Side-chain swaps in an antibody Fv designed against a DUF2442 domain

The target was a DUF2442 domain-containing protein from a Gammaproteobacteria bacterium. The site spanned several strands and neighbouring loops, with basic, acidic and aromatic side chains. All structures and changes in binding described here were computed, not measured.

Target sequence: MSTPLVQVEPVYSVDIPVGHKSCTVMVLPNNELRLYIANCLRKKNTREDRSEILYVSSNIELYWEEHSYVEALYDCVQHTLQVRVNQQIVFEQNIR

Starting Fv: VH: EVQLLESGGGLVRPGGSLRLSCAASEFTEDESMDVWVRQAPGKGLEWVSAISSDGSKTYYADSVKSRFTISRDNSKNTLYLQMNSLRAEDTAVYYCARHGEDHPDIIKLWGRGTLVTVSS VL: QSVLTQPPSVSAAPGQKVAVSCSGSSSKFARQDISWYQQLPGTAPKLLIYDDDFRPSGIPDRFSGSKSGTSATLGITGLQTGDEADYYCGTFDYDAKEYVFGGGTRLTVL

Structure prediction before any mutation:
């Protein structure tokens, strides 16, 4: 079973561990923010509203009774990518 | 590719019991959940019960707790719903369904349904 | 505890567009992923939109989804008589450990 992540090279990609699973956050050249869980695209933000801050979020099921909430924010002006797990920042960098 | 086929529906009196079966063409290995969803005639969809792929965890809507039991036999690729103490409001088409792998917000695969009528 | 509210019906003429709304009753709606299901008359539901705005393979691009903090919307353009169906939104309530459907919206193409 093949699950290609992206056909276009991302500007930046980071893998974030979440319990026994992981998620991948990508910023693409056209100011697109993507969130992958288990190599499946779960959310994307293509900046249709022309916001300076791109936002995606999703729940990730660790077990049926146990979930985490992942958020990614990308500041298109400052080029800062931030990832939160359960409202706690776990990644924050300028990715220019 | 994967097909779900329900059976066991029928007419039963209030207070009676019925067991529904759902045959799957492929075994559930991942963290997906198998589920029963029902739809009363002319009404909307109601999620009823779910079971993990290894059978170790079960969940029930409040409306059916203590009366219904979900189970599975992985050697037969079969999902069951034992329905006891049936009431008129349990009358519905019962769908066997499957959540997406790692996607509890998705019910990806649906059977064609089996009708249960609870009537005196 | 989540409740999803949909209008009971919507209608539009062939070739037109329509929007079906799905409003969440709880503060957690903003963090929930919304799926949409189509149920043609006499058939089982099928998945139409998932994770707010993604289409499964085989679903035409005239079906679209969007979501804000308090509501989600299924958009259908280029309406066809074959689009007459009931449409349900759905999501998982992680606290209650249950899946929740909206009450459904009957689309009539006049």
């Amino acid at each position: 079973m093949s699950t290609p992540l992206v056909q276009v090279e991302p500007v930046y990609s980071v893998d974030i561990p979440v319990g026994h699973k992981s998620c991948t956050v990508m910023v693409l050249p056209n100011n697109e923010l993507r969130l992958y869980i288990a190599n499946c695209l779960r959310k994307k933000n293509t900046r249709e509203d022309r916001s300076e801050i791109l936002y995606v979020s999703s729940n990730i099921e660790l077990y049926w009774e146990e979930h985490s909430y992942v958020e990614a924010l990308y500041d298109c002006v400052q080029h800062t990518l931030q990832v939160r797990v359960n409202q706690q920042i776990v990644f924050e960098q300028n990715i220019r | 590719e994967v097909q779900l086929l329900e059976s066991g529906g029928g007419l039963v009196r209030p207070g009676g019991s019925l067991r529904l079966s759902c045959a799957a063409s492929e075994f559930t290995e991942d963290e997906s959940m198998d589920v029963w969803v029902r739809q009363a005639p002319g009404k909307g969809l109601e999620w009823v019960s779910a079971i993990s792929s290894d059978g170790s965890k079960t969940y029930y809507a409040d409306s059916v707790k203590s009366r219904f039991t979900i189970s599975r036999d992985n050697s037969k690729n079969t999902l069951y719903l034992q329905m006891n103490s049936l009431r008129a409001e349990d009358t519905a088409v019962y769908y066997c369904a499957r959540h997406g792998e790692d996607h509890p917000d998705i019910i990806k695969l649906w059977g064609r349904g089996t009708l249960v009528t609870v009537s005196s | 505890q989540s409740v999803l509210t949909q209008p009971p019906s919507v209608s539009a003429a062939p070739g037109q567009k329509v929007a079906v709304s799905c409003s969440g009753s709880s503060s957690k709606f903003a963090r929930q992923d919304i799926s949409w299901y189509q149920q043609l008359p006499g058939t089982a539901p099928k998945l139409l939109i998932y994770d707010d705005d993604f289409r499964p393979s085989g679903i035409p691009d005239r079906f679209s989804g969007s979501k804000s903090g308090t509501s989600a919307t299924l958009g259908i353009t280029g309406l066809q008589t074959g689009d007459e169906a009931d449409y349900y939104c759905g999501t998982f309530d992680y606290d209650a450990k249950e899946y929740v459907f909206g009450g459904g919206t009957r689309l009539t193409v006049l």

Residues were numbered sequentially along each chain, without an antibody numbering scheme. In the starting model, side chains from both Fv chains surrounded target W64. Light-chain D33 and D51 faced the basic stretch at target R42 and K43, while heavy-chain K57 and Y59 engaged target E65. Each candidate was built on, and compared with, the best design so far, called the baseline.

If heavy-chain Y59L + D102Y + light-chain R31D were made, binding would probably be compromised. The swaps removed the groups behind a hydrogen bond to target E65 and a salt bridge to target K21, and reversed a charge beside target Y69. The complex could not be modelled reliably, so the new contacts were unknown.

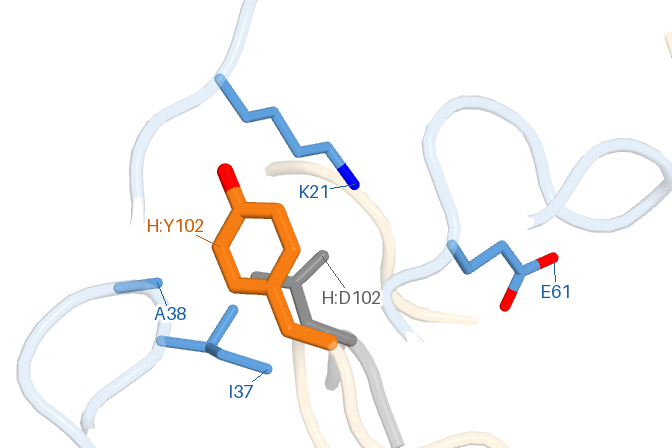
Heavy-chain D102Y near target K21, I37, A38 and E61, with the old side chain gray, the new one orange and target residues blue. The close-ups each come from a single predicted structure, whose polar contacts are dashed; only those that persist from model to model count as bonds in the text.

The candidate with heavy-chain Y59G + H103Y + light-chain R31K was a weaker predicted binder than the baseline. Glycine discarded the ring lying against target W64, and tyrosine replaced a histidine hydrogen-bonded to target R42. Its placement was uncertain, and no single swap could be blamed.

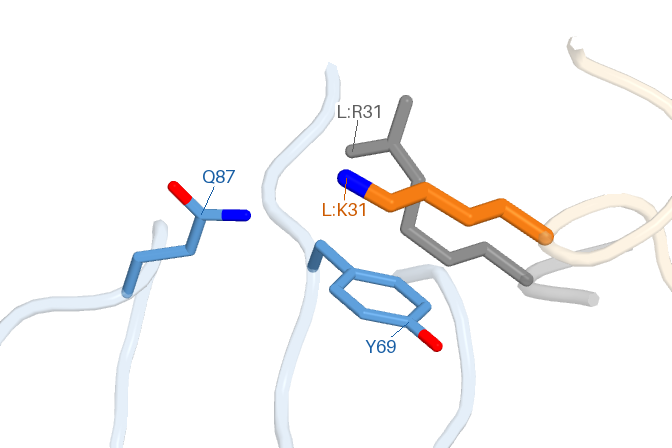
Light-chain R31K near target Y69 and Q87.

Swapped into the baseline, light-chain D33Y + D51S impaired predicted binding. Both aspartates had formed salt bridges with target R42, and the first also with K43. No dependable model emerged, plausibly because this basic stretch lost both acidic partners at once.

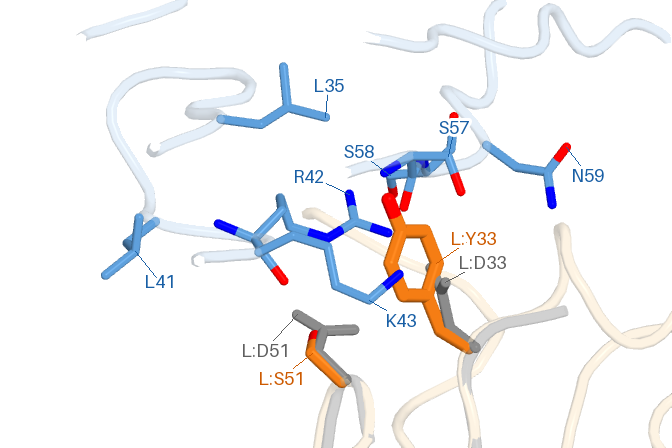
Light-chain D33Y + D51S laid onto the earlier design's pose, near target R42, K43 and S58.

With heavy-chain K57R + light-chain D33N, binding would probably be improved. Arginine kept the salt bridge to target E65 and also reached target Y63. Asparagine gave up the aspartate's salt bridges but hydrogen-bonded to target K43 and S58, suggesting that a small polar group sufficed there. The pair became the baseline, although heavy-chain D105 now sat near the like charge of target E61.

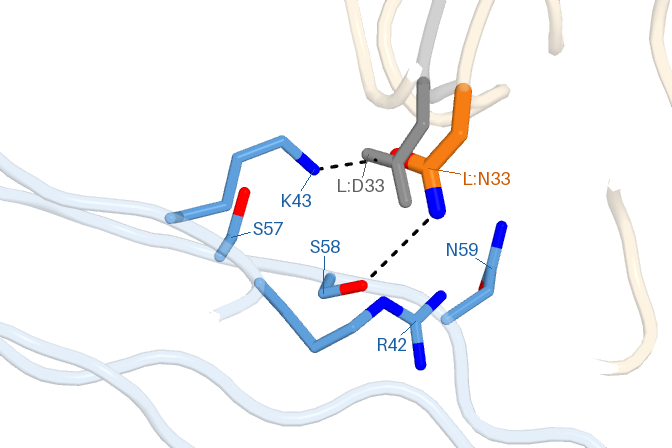
Light-chain D33N near target R42, K43, S58 and N59.

The heavy-chain H103S + light-chain Q32L + F92L candidate was predicted to bind more weakly. Serine kept the hydrogen bond to target R42 but lost the ring's packing. Light-chain L32 only grazed target N59, as glutamine had, and light-chain L92 still met target W64. These modest differences did not clearly explain the decline.

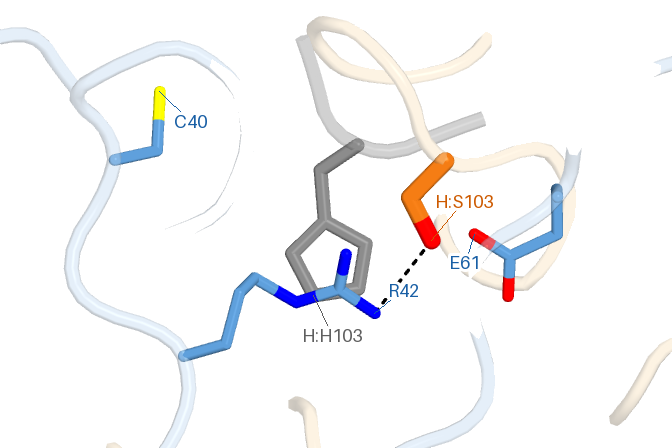
Heavy-chain H103S near target C40, R42 and E61.

Introducing heavy-chain R57V + H103D + K108W severely impaired predicted binding. The original residues had contacted target Y63 and E65, R42, and M1, respectively. Valine could not maintain the salt bridge to E65, but without a reliable structure its share of the loss was unknown.

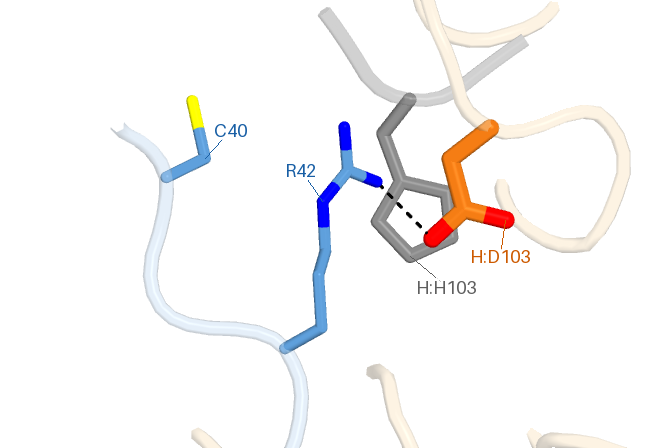
Heavy-chain H103D near target C40 and R42.

If heavy-chain Y59W + H103K were made, binding would probably be badly compromised. Tryptophan lacked the tyrosine hydroxyl available to target E65, and lysine put a positive charge where histidine had met target R42. Either might have contributed, though the Fv could not be placed with confidence.

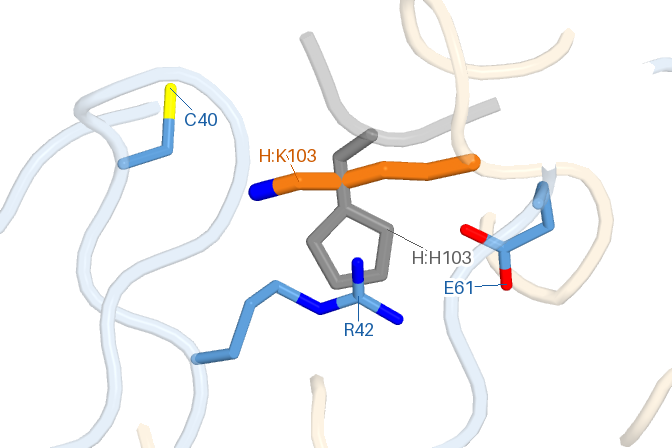
Heavy-chain H103K near target C40, R42 and E61.

The candidate with light-chain D51A alone was a far weaker predicted binder. Alanine removed the carboxylate that paired with target R42, and no convincing complex was obtained. This isolated swap pointed to that salt bridge as an anchor for the baseline.

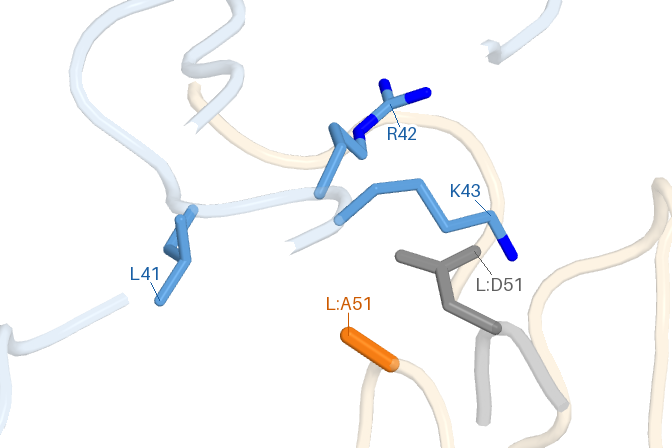
Light-chain D51A near target L41, R42 and K43.

Placed in the baseline, heavy-chain G100A + D102R sharply reduced predicted binding. The glycine had made no persistent target contact, and the aspartate only brushed target S2, C40 and R42. The binding geometry was unresolved, and those contacts explained little. Loop strain or repulsion from the basic surface were possible causes.

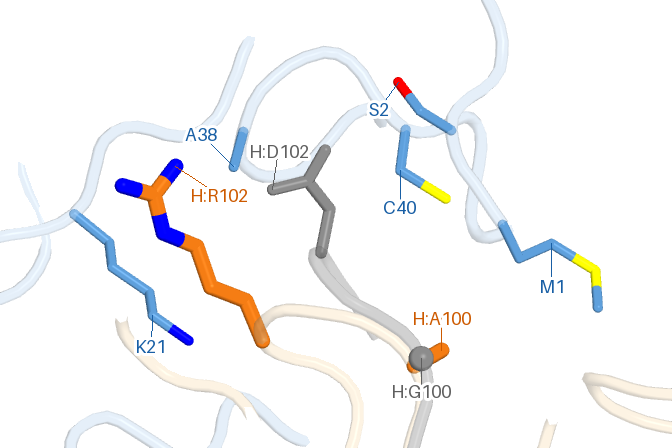
Heavy-chain G100A + D102R laid onto the earlier design's pose, near target S2, K21, A38 and C40.

With light-chain F92L on its own, binding would probably be improved. Leucine lay against target W64 as phenylalanine had, while heavy-chain H103 gained contact with target C40 and light-chain K97 formed a salt bridge with target E65. The smaller side chain may have let the surrounding loops settle better. The swap was carried forward, and its earlier appearance in a weaker candidate suggested that the accompanying swaps had masked its benefit.

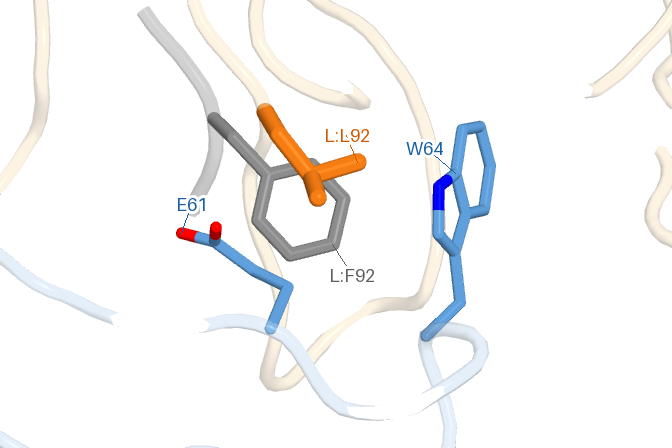
Light-chain F92L near target E61 and W64.

The heavy-chain H103S + light-chain Y94F candidate was expected to bind far more weakly. Serine traded packing against target C40 and R42 for a hydrogen bond to R42. Phenylalanine kept contact with target H67 but lost E61 and the hydrogen bond and packing at N59, suggesting that the hydroxyl had helped seat the ring.

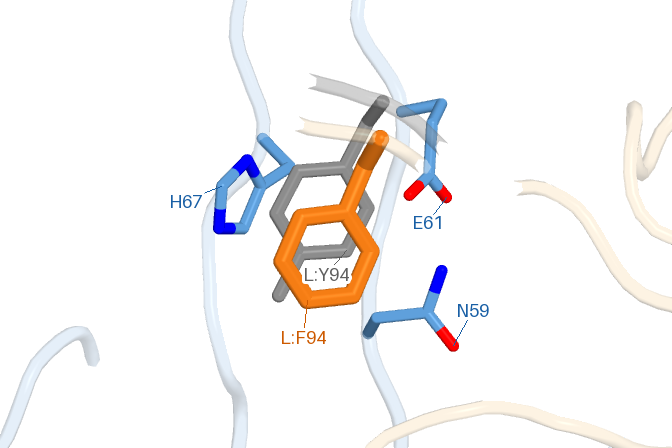
Light-chain Y94F near target N59, E61 and H67.

Swapped in together, heavy-chain H99L + H103S + K108E boosted predicted binding. Leucine took over the contact with target W64, while serine only skimmed target M1 and R42. Glutamate hydrogen-bonded to the M1 backbone, where lysine had no lasting contact in the baseline. Heavy-chain M33 also reached target Y63, and heavy-chain P104 gained a backbone hydrogen bond to target W64. All three swaps were retained, though their contributions could not be separated.

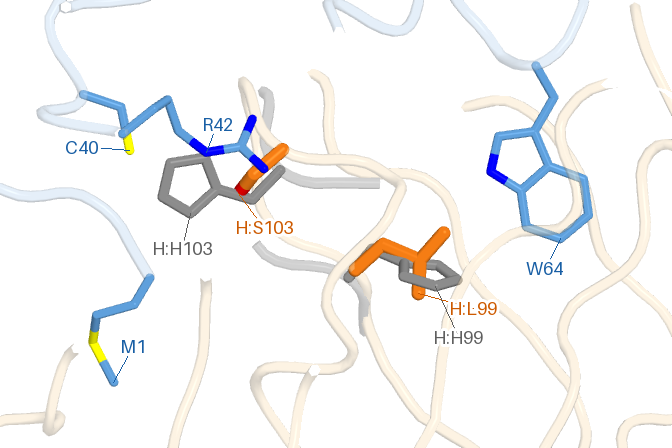
Heavy-chain H99L + H103S near target M1, C40, R42 and W64.

If heavy-chain E108I + light-chain L92F were made, binding would probably be compromised. Isoleucine still touched target M1 but could not hydrogen-bond to its backbone. Phenylalanine kept target W64 but lost the leucine's contact with E61. Despite some contacts gained elsewhere, the result agreed with the earlier preference for leucine.

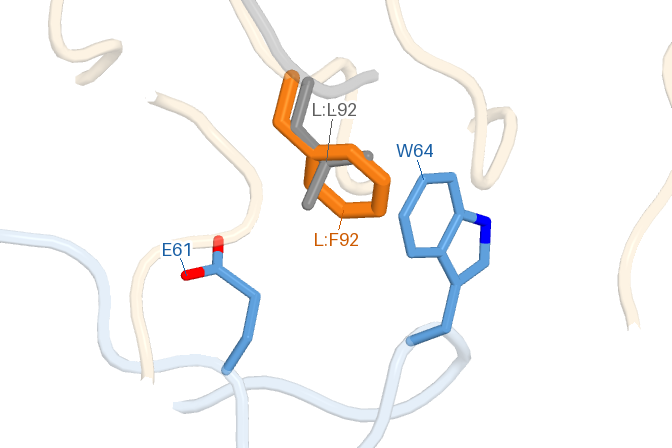
Light-chain L92F near target E61 and W64.

The candidate with heavy-chain Y59G + D102Y was a much weaker predicted binder. Glycine lost the tyrosine's packing against target W64 and E65, along with its hydrogen bonds to E65 and the Y63 backbone. The new tyrosine kept contact with target A38 and added K21, which apparently did not compensate.

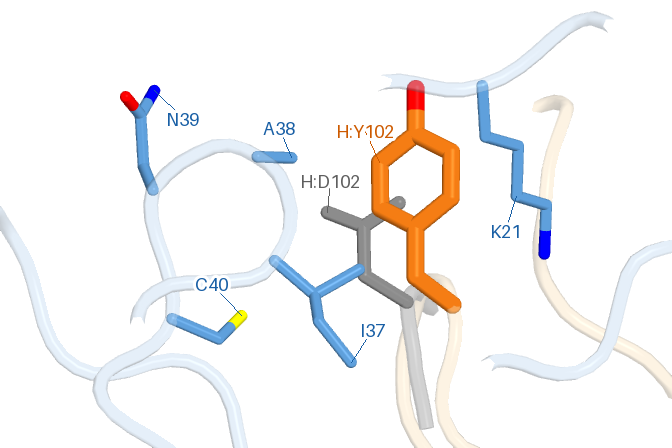
Heavy-chain D102Y near target K21, I37, A38 and C40.

Added to the baseline, heavy-chain E101A + P104A strengthened predicted binding. Heavy-chain A101, like the glutamate, hardly reached target K21, but heavy-chain E31 gained a salt bridge there. Heavy-chain A104 gave up proline's packing against target W64 and formed a backbone-to-backbone hydrogen bond with target E61, plausibly through the amide hydrogen that proline lacks. Both swaps were kept.

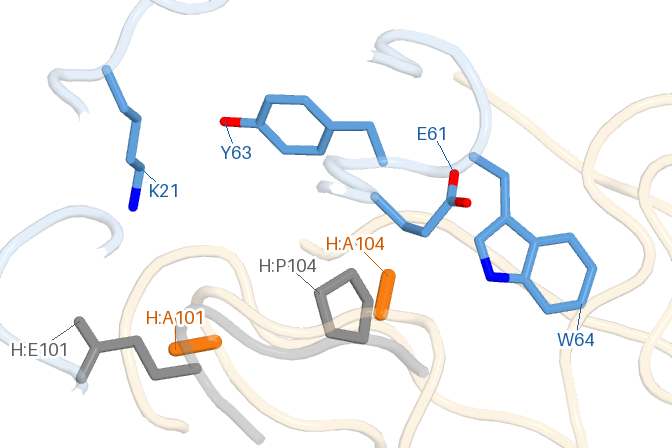
Heavy-chain E101A + P104A near target K21, E61, Y63 and W64.

With heavy-chain D105S + light-chain Y94F, binding would probably be greatly compromised. Serine removed the like charge near target E61, but also a salt bridge to target R42. Phenylalanine again lost target N59 and E61, and heavy-chain E31 lost its bonds to target H20 and K21. The repeated pattern implicated the tyrosine hydroxyl without isolating it.

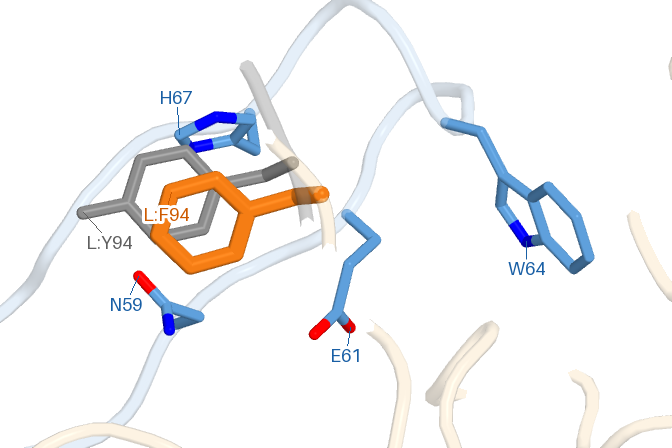
Light-chain Y94F near target N59, E61, W64 and H67.

The heavy-chain S103H + light-chain R31E candidate was predicted to bind much more weakly. Histidine regained contact with target C40 and R42, and glutamate preserved the arginine's backbone hydrogen bond to target N59 and contact with Y69. The local contacts thus did not explain the drop. Further away, heavy-chain E31 and D102 both lost salt bridges to target K21.

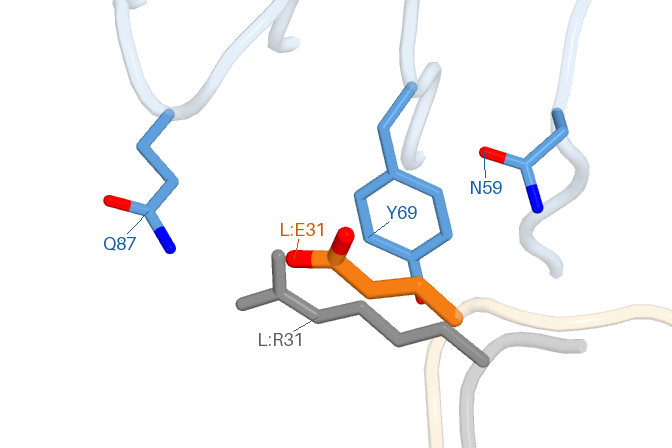
Light-chain R31E near target N59, Y69 and Q87.

Swapped into the baseline, heavy-chain D105R + light-chain F54K strongly impaired predicted binding. The aspartate had paired with target R42, and the phenylalanine had covered target L41 through K44. No trustworthy arrangement was found, plausibly because both swaps brought positive charge to an already basic stretch.

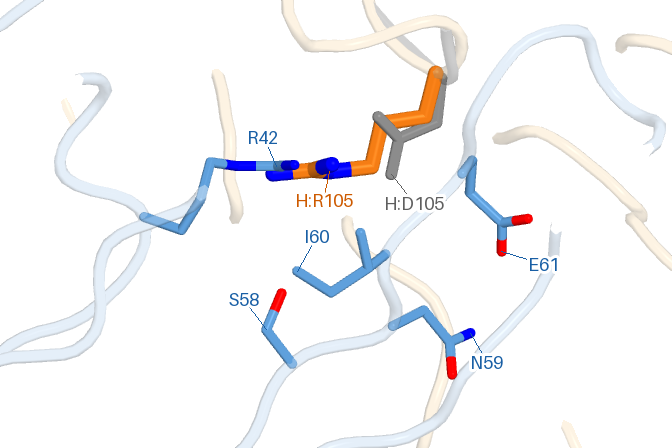
Heavy-chain D105R laid onto the earlier design's pose, near target R42, N59 and E61.

The best design overall carried heavy-chain K57R + H99L + E101A + H103S + P104A + K108E and light-chain D33N + F92L. It was predicted to bind far better than the starting Fv, with a confidently modelled interface.

Final Fv: VH: EVQLLESGGGLVRPGGSLRLSCAASEFTEDESMDVWVRQAPGKGLEWVSAISSDGSRTYYADSVKSRFTISRDNSKNTLYLQMNSLRAEDTAVYYCARLGADSADIIELWGRGTLVTVSS VL: QSVLTQPPSVSAAPGQKVAVSCSGSSSKFARQNISWYQQLPGTAPKLLIYDDDFRPSGIPDRFSGSKSGTSATLGITGLQTGDEADYYCGTLDYDAKEYVFGGGTRLTVL

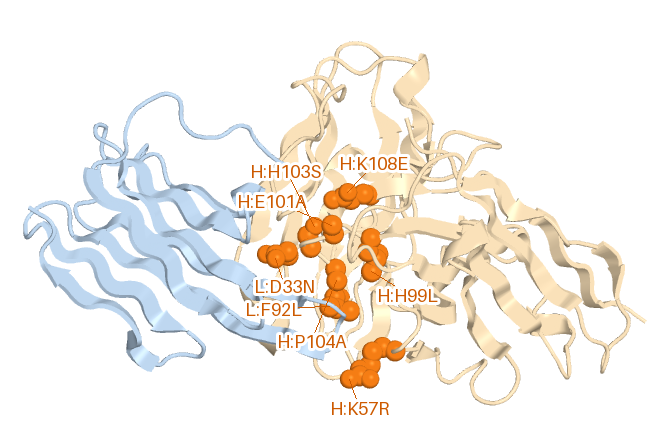
The final complex, with the target pale blue, the binder pale orange and side chains that differ from the start shown as orange spheres.

The predictions favored a hydrophobic enclosure for target W64, formed by heavy-chain M33, W47, A50, Y59 and L99 with light-chain L92 and Y99. Leucine suited light-chain position 92 better than phenylalanine. Tyrosine was favored at heavy-chain 59, hydrogen-bonded to target E65, and at light-chain 94, beside target N59, E61 and H67. Target E65 also took a basic partner in light-chain K97.

The target's basic residues were best matched by acids: light-chain D51 and heavy-chain D105 at R42, and heavy-chain E31 and D102 at K21. Neutral light-chain N33 served target K43 and S58, and light-chain F54 covered the adjoining strand. The favored heavy-chain loop also offered a backbone amide at position 104 to target E61 and a glutamate at 108 to the target M1 backbone.

The predictions argued against removing the light-chain D51 carboxylate, adding positive charge near target R42, or replacing heavy-chain Y59, heavy-chain D102, light-chain R31 or light-chain Y94. Only the first of these warnings rested on an isolated swap.